Client: The target is a nucleotidyltransferase domain-containing protein from Gammaproteobacteria: MSISHSQSTAETSSANLALARQIIFDKFKGYSVQVYLFGSHARGNARPTSDIDVGILPAEPLPIGLLAEVRDALFESTIPVNIDLVNLSQTDESFKQHILQEAIVWFD

My starting binder is a nanobody: EVQLLESGGGEVQPGGSLRLSCAASGFTVSSYYMSWYRQAPGKQREWVSTILLRGSTYYAESVKGRFTISRDNAKNTLYLQMSSLRAEDTAVYYCAAQDPDDTDPGGANYWGQGTLVTVKP

Predicted complex (target, then binder):
């Protein structure tokens, strides 16, 4: 079945989001971490090439190096767009609150 | 070893424009969360704008649509293009950098010395 450019674009973005979510979920197994999608994908105006912006709020400080490991896993994946993984507990409170106003919960 | 040097501040009439620059050394601007903050006399420092590692941009509501953050990786420089300036934009503007892998709380790791923007009455 032939998929139109707009349907193919939406399905490709959905697949990228799903894979990113799964990788992040797997890497944070055993940790209490809230995970949010934000940015253009959360606002509903992303393009197929738009970055995926993901925010996390750990319940406790994460081990040194874990964020780098998660970023490496996302980089080595088949996801063809850039992914920013942001620890919101380490950001300025104004920026964090701005992000959380638009964010979509991925898991908690 | 890490330095952030702001420039481009000055006096401007209401409705005017300025471009602030922040020359970075000791690290690559595309590898850090880069931000602008501002502080008016007698007020708390306030977040203005952030550019993430891959170029996504975010703005405080008070400046959205009037200010544009950008960077030039070849010059290792962060910019803030300000337009439609208002009296409430009068402040010292600071460039700030945060290592995305830093586990310490509290936001930016490195700060510039600031550049003054004055919007005349």
């Amino acid at each position: 079945m032939s998929i139109s450019h707009s349907q193919s674009t939406a399905e490709t973005s959905s697949a990228n989001l799903a894979l990113a979510r799964q990788i992040i979920f797997d890497k944070f197994k055993g940790y209490s971490v809230q995970v949010y999608l934000f940015g253009s994908h959360a606002r509903g105006n992303a393009r197929p090439t738009s970055d995926i912006d993901v925010g996390i709020l750990p319940a406790e400080p994460l081990p040194i190096g874990l964020l780098a490991e998660v970023r490496d896993a996302l980089f080595e994946s088949t996801i063809p767009v850039n992914i920013d993984l942001v620890n919101l507990s380490q950001t300025d409170e104004s920026f964090k609150q701005h992000i959380l106003q638009e964010a979509i919960v991925w898991f908690d | 070893e890490v330095q952030l040097l702001e420039s481009g501040g000055g006096e401007v009439q209401p409705g005017g424009s300025l471009r602030l620059s922040c020359a970075a050394s000791g690290f690559t601007v595309s590898s850090y969360y880069m931000s602008w903050y501002r502080q008016a006399p007698g007020k708390q420092r306030e977040w203005v704008s952030t550019i993430l590692l891959r170029g996504s941009t975010y703005y405080a509501e008070s400046v959205k649509g009037r200010f544009t953050i950008s960077r030039d990786n070849a010059k290792n420089t962060l910019y803030l293009q300000m337009s439609s300036l208002r009296a409430e934009d009068t402040a010292v503007y600071y460039c700030a950098a945060q290592d995305p892998d830093d586990t310490d709380p509290g936001g930016a790791n490195y700060w510039g010395q600031g550049t003054l923007v004055t919007v005349k009455p």

How does it sit on the target?

Consultant: Every structure and binding effect here is computed, not measured. Numbering runs sequentially along each chain, not by an antibody scheme.

In the binder's CDR2, L52 and Y58 cover a hydrophobic patch formed by target F38, V86, F95 and I99, while R54 and S56 meet an acidic cluster, target D51, D53 and D84. CDR1's Y33 lies against target V86, and CDR3 reaches target R71 and Q90. The framework joins in, with W47 against target S94, F95 and H98, and Y37 and R45 at target D92.

Client: Binder D102, in CDR3, only grazes target Q90. Would you expect D102Y to loosen the hold?

Consultant: No, the predicted hold is about the same. The tyrosine hydrogen-bonds to target Q90 through its backbone, so the ring itself seems to add little. The starting sequence remains our working design.

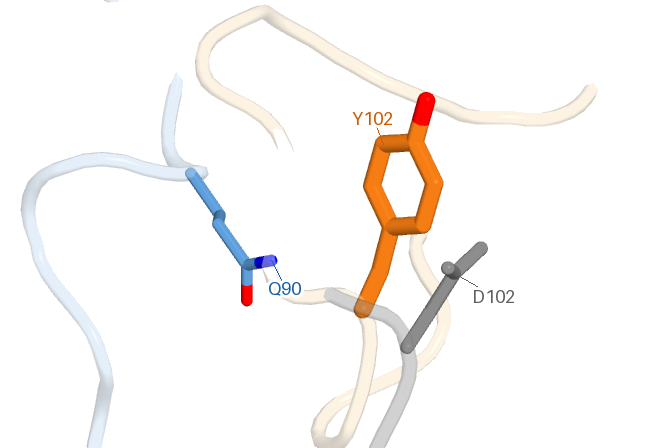
D102Y beside target Q90, with the old side chain in gray, the new one in orange and the target in blue. In every panel, a dashed line is a polar contact in that particular model; the text counts only contacts that most of the models share.

Client: Binder L52 rests against target F38, D84 and V86. Is binding lost with L52H?

Consultant: Yes, predicted binding declines sharply, so leucine stays. This design has no reliable pose from which to read contacts. A polar ring is probably a poor substitute for leucine against the greasy side chains of target F38 and V86.

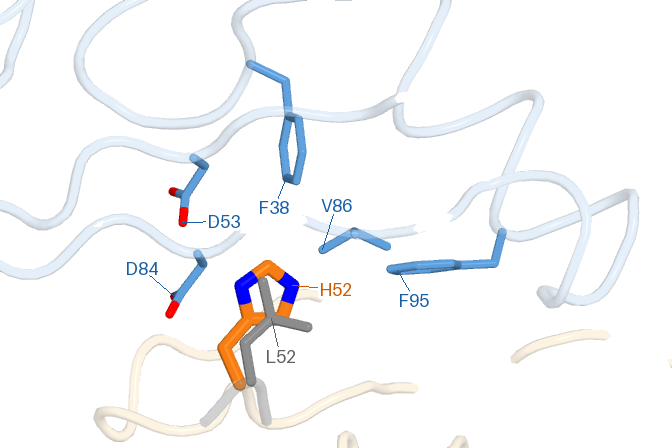
L52H with target F38, D53, D84, V86 and F95.

Client: Binder Y58 contacts target F38, G39, F95 and I99 and hydrogen-bonds to target D53. Suppose Y58R were present. Would this be a poorer binder?

Consultant: Yes, a far poorer one by prediction, and we keep tyrosine. Its placement on the target is uncertain too. My inference is that a flexible, charged arginine cannot replace an aromatic ring on that hydrophobic surface, even with an aspartate nearby.

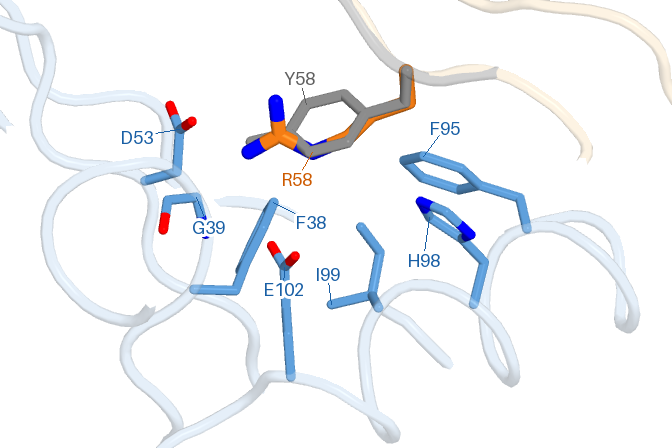
Y58R laid onto the earlier design's pose, with target F38, G39, D53, F95 and I99.

Client: In CDR3, Q98 hydrogen-bonds to the backbone of target Q90. Would the Q98L design bind less well?

Consultant: No, it is predicted to bind better. Leucine gives up that bond and nestles against target Q90 and T91. Nonpolar packing seems to be worth more here than a hydrogen bond for which water can compete. Q98L enters the working design.

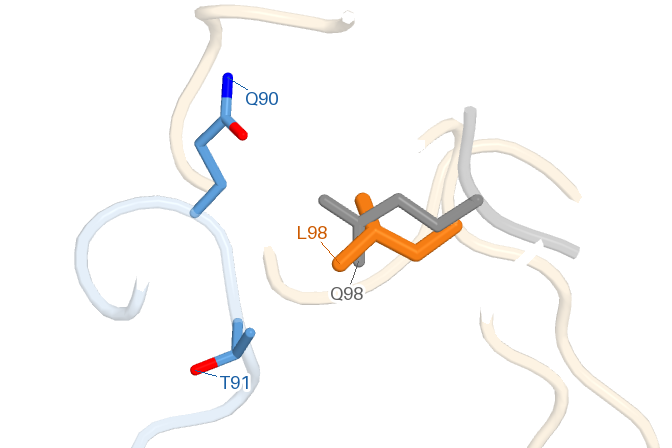
Q98L next to target Q90 and T91.

Client: Binder R54 lies along target N82 and D84, its backbone hydrogen-bonded to the latter. I'm thinking about R54S. Worth it?

Consultant: Probably, yes. A gain in binding is predicted. Serine keeps the backbone bond, touches target D51 and N82, and adds hydrogen bonds to target D51 and D84. Arginine sounds natural beside acids, but it forms no modelled salt bridge here, whereas the short hydroxyl appears well placed to reach both. We carry R54S forward with Q98L.

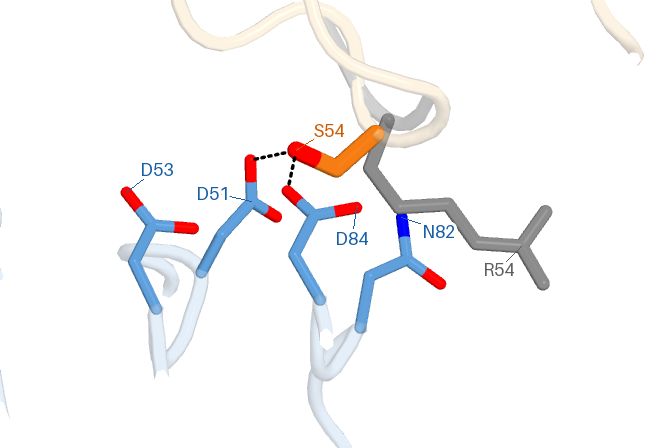
R54S among target D51, D53, N82 and D84.

Client: Binder S54 now bridges target D51 and D84. What happens to affinity when S54K is introduced?

Consultant: Predicted affinity falls. Lysine lies along target N82 and D84 much as arginine does, keeping the backbone bond but neither hydroxyl bond. Positive charge apparently cannot make up for that geometry, so serine stays.

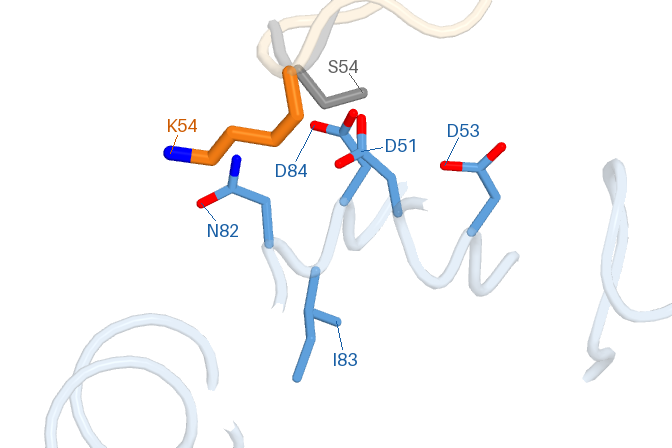
S54K with target D51, N82 and D84.

Client: Would you expect S54I, replacing that same hydroxyl between the two acids, to loosen the hold?

Consultant: Yes, the modelled hold loosens greatly. Isoleucine touches target D51, N82, I83 and D84 and keeps the backbone bond, but the hydroxyl bonds vanish, and binder S56 loses its bond to target D51. A branched hydrocarbon probably crowds the acids while leaving them without polar partners. We keep serine.

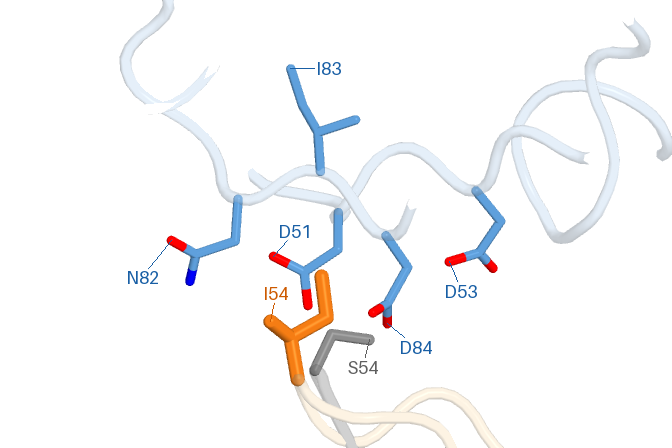
S54I with target D51, N82, I83 and D84.

Client: Back to binder Y58, with its ring on the hydrophobic patch and its hydroxyl at target D53. Is binding lost with Y58L?

Consultant: Yes, computed binding declines. Leucine contacts target F38, F95, H98 and I99, but not G39 or D53. Elsewhere, binder Y33 loses its bond to target R71, and binder L98 its contact with target T91. Leucine seems to do only the hydrophobic part of tyrosine's job, so we leave this swap out.

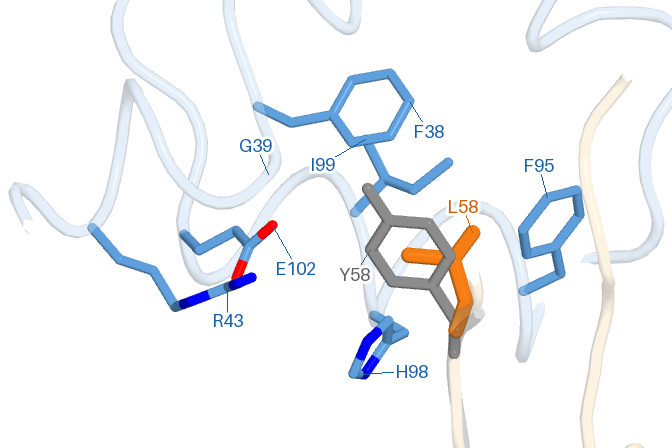
Y58L with target F38, G39, F95, H98 and I99.

Client: Suppose Y58D replaced that ring and its bond to target D53 instead. Would we have a poorer binder?

Consultant: Yes, a much poorer one is predicted. Aspartate touches and hydrogen-bonds to target H98, but gives up the hydrophobic contacts and sits near the like charge of target E102. Lost packing and repulsion probably both count. Tyrosine stays.

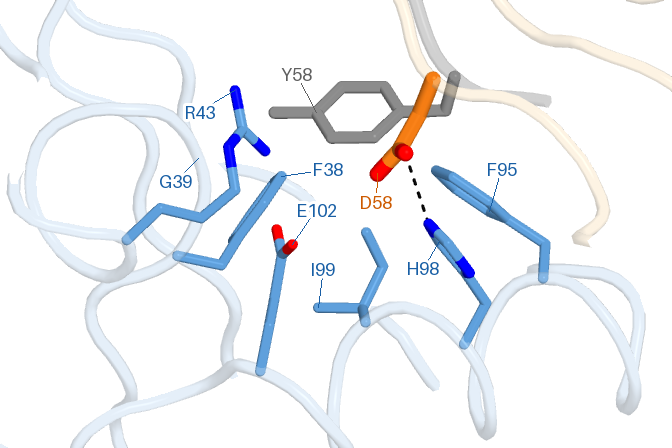
Y58D with target F38, F95, H98 and E102.

Client: Binder Y33 rests on target V86 and hydrogen-bonds to target R71 and the backbone of target L85. Would the Y33F design bind less well than the working design?

Consultant: No, it is expected to bind better. The ring stays on target V86 while both bonds go. Around target Q90, binder T103 gains a backbone bond, binder D99 loses one, and binder L98 loses contact. These contacts don't readily explain the gain, though the hydroxyl may cost more to strip of water than its bonds repay. Y33F joins R54S and Q98L.

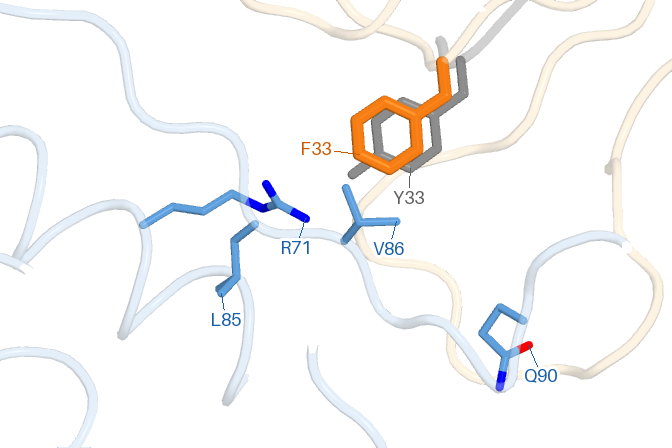
Y33F with target R71, L85, V86 and Q90.

Client: In CDR3, D104 makes a backbone hydrogen bond to target Q90. Is D104E worth it?

Consultant: Not for binding, as no real change is expected. Glutamate only brushes target Q90, which suggests that this backbone bond contributes little. The working design keeps aspartate.

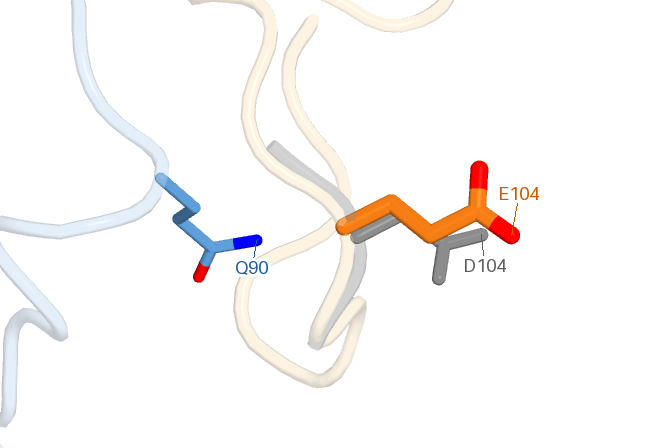
D104E beside target Q90.

Client: Binder G107, also in CDR3, bonds backbone to backbone with target Q90. What happens to affinity with G107S?

Consultant: Computed affinity holds steady. Serine hardly reaches target Q90, and binder T103 trades its bond there for one to the backbone of target L62. Binder L98 picks up target Q90, and binder D101 meets target A68. The loop seems to exchange one set of contacts for a comparable one. Glycine stays.

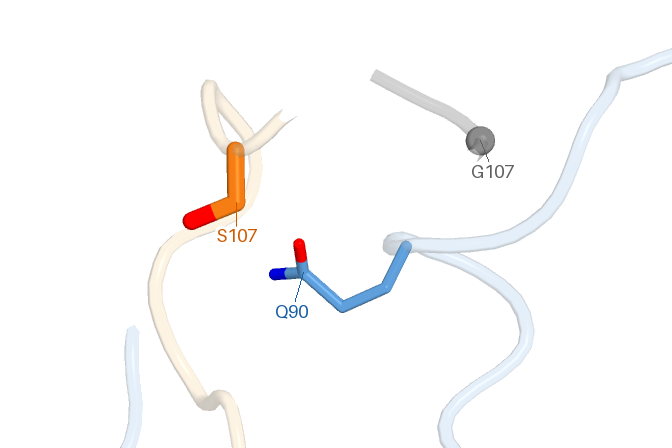
G107S near target Q90, with the old binder laid onto the new pose.

Client: Binder L98 leans on target T91. Would you expect L98S to loosen the hold?

Consultant: Yes, it loosens in the prediction. Serine makes no lasting target contact, and binder G107 loses its bond to target Q90. New contacts from binder D101 to target A68 and binder T103 to target L62 don't compensate. Serine is probably too small to span the gap, so we keep leucine.

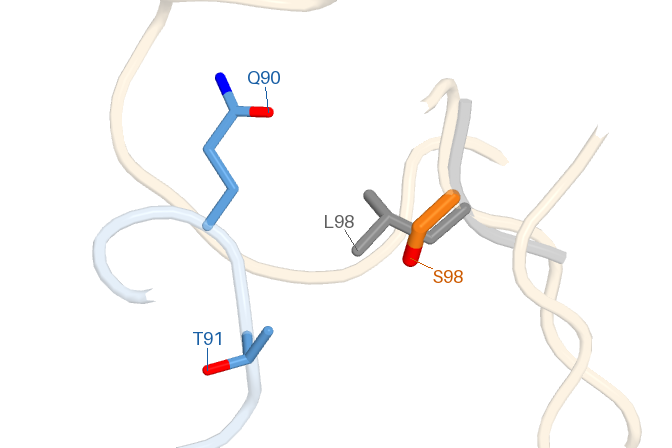
L98S with target Q90 and T91.

Client: Binder S54 still hydrogen-bonds to target D51 and D84. Is binding lost if S54R restores the original residue?

Consultant: Yes, predicted binding declines. Arginine again lies against target N82 and D84 with only the backbone bond. That supports the hydroxyl explanation, now with Y33F present, and serine remains.

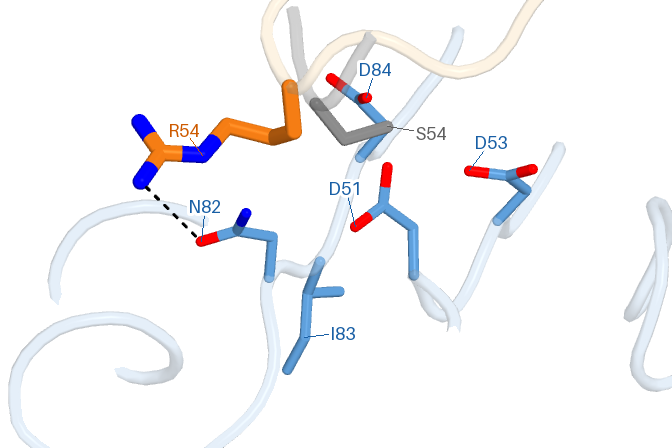
S54R with target D51, N82 and D84.

Client: Nearby, binder S56 hydrogen-bonds to target D51 and D53. Suppose S56H were present. Would the binder be poorer?

Consultant: Yes, poorer by prediction. Histidine touches both acids but bonds only to target D53, and binder S54 loses its bond to target D51. CDR3 contacts also shift around target Q90 and A68. The larger ring likely disturbs the network that the two serines share, so we pass on it.

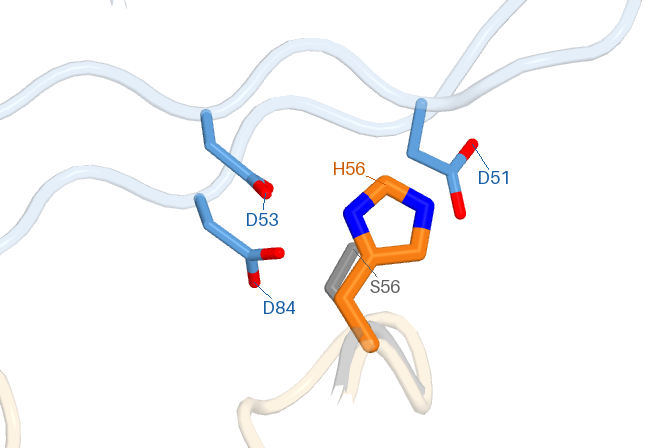
S56H with target D51, D53 and D84.

Client: Binder F33 sits on target V86. Would the F33D design bind less well?

Consultant: Yes, far less well in the modelling, and no trustworthy pose emerges. Presumably a small, charged side chain cannot cover the valine as either aromatic ring does. Phenylalanine stays.

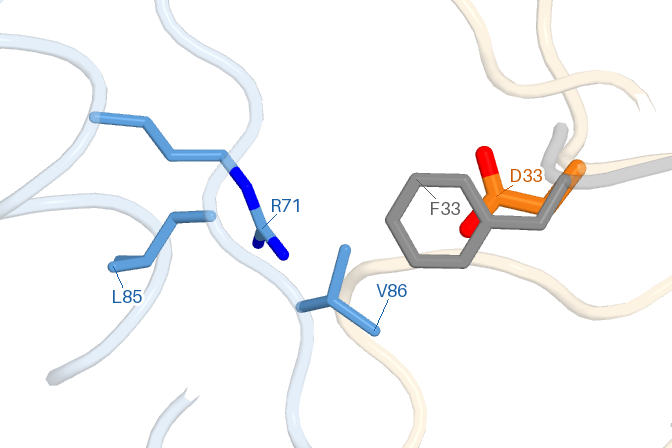
F33D with target R71, L85 and V86.

Client: In CDR3, P105 only skims target S89 and Q90. I'm thinking about P105I. Worth it?

Consultant: Probably not, as binding is predicted to fall. Isoleucine skims the same residues, so the contacts offer no explanation. Proline may help by restricting the loop's shape, and we retain it.

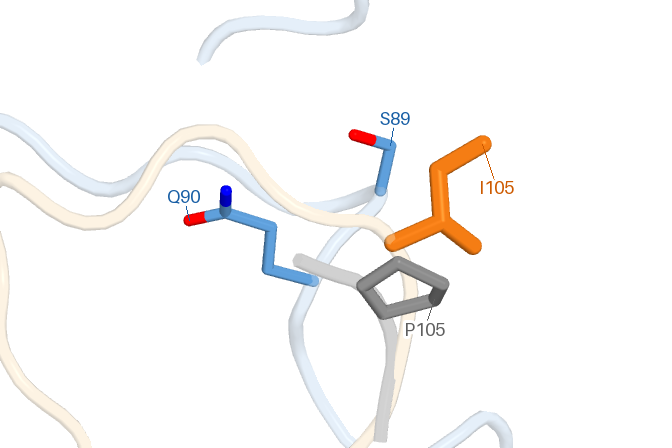
P105I near target S89 and Q90.

Client: Returning to binder L98 against target T91, what happens to affinity with L98Y?

Consultant: Predicted affinity stays about level. Tyrosine contacts target Q90 and T91. Binder D101 meets target A68, and binder D102 touches target Q90 and gains a backbone bond to target N87, while binder T103 loses its bond to target Q90. Either bulky, largely nonpolar side chain seems to serve, so leucine remains.

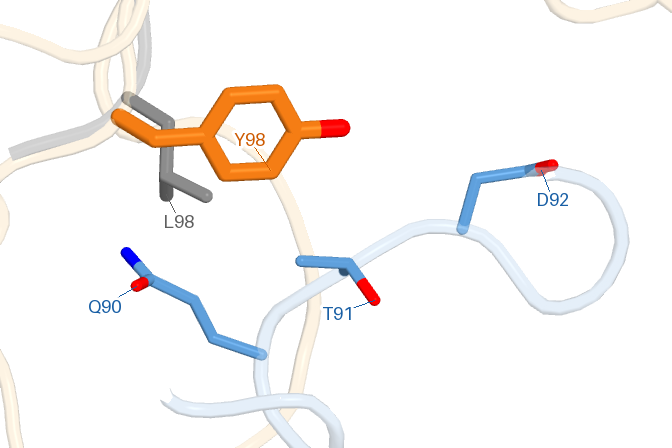
L98Y with target Q90, T91 and D92.

Client: Binder D102 still makes only glancing contact with target Q90. Would you expect D102N to loosen the hold?

Consultant: No, the computed hold is essentially unchanged. Asparagine just brushes target N87 and Q90. As with tyrosine here, removing the charge seems to matter little, and aspartate stays.

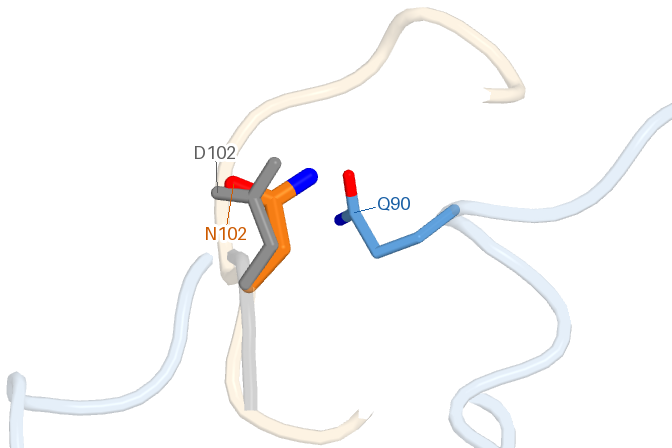
D102N beside target Q90.

Client: Which design comes out best overall?

Consultant: The one carrying Y33F, R54S and Q98L: EVQLLESGGGEVQPGGSLRLSCAASGFTVSSYFMSWYRQAPGKQREWVSTILLSGSTYYAESVKGRFTISRDNAKNTLYLQMSSLRAEDTAVYYCAALDPDDTDPGGANYWGQGTLVTVKP

It is predicted to bind far better than the starting design, and its interface is modelled with confidence.

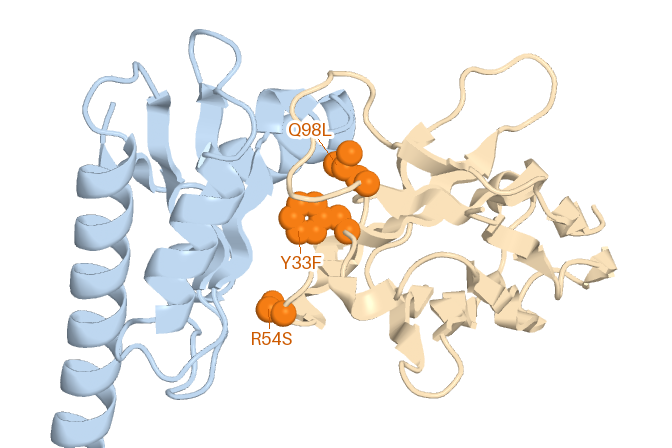
The whole final complex, with the target in pale blue, the binder in pale orange and the Y33F, R54S and Q98L side chains as orange spheres.

Client: So what does this target want from a binder?

Consultant: The predictions favor nonpolar cover for target F38, V86, F95 and I99. On the binder, that means phenylalanine at 33, leucine at 52 and tyrosine at 58, whose hydroxyl also reaches target D53. For the target's acidic cluster, they favor small hydrogen-bond donors, the serines at binder 54 and 56. Binder 98 does best with leucine or tyrosine against target T91, and binder 105 prefers proline to isoleucine.

Binder Y37, W47 and T50 also pack against the target, and binder D101 forms a salt bridge with target R71, though no swap tests their importance. Binder 102, 104 and 107 tolerate the swaps discussed without gaining from them.

On the binder, the predictions argue against charge at 33 or 58, histidine at 52, losing the ring at 58 and shrinking 98. They also disfavor bulk at 54 or 56, even when a positive charge looks like a natural match for the acids opposite.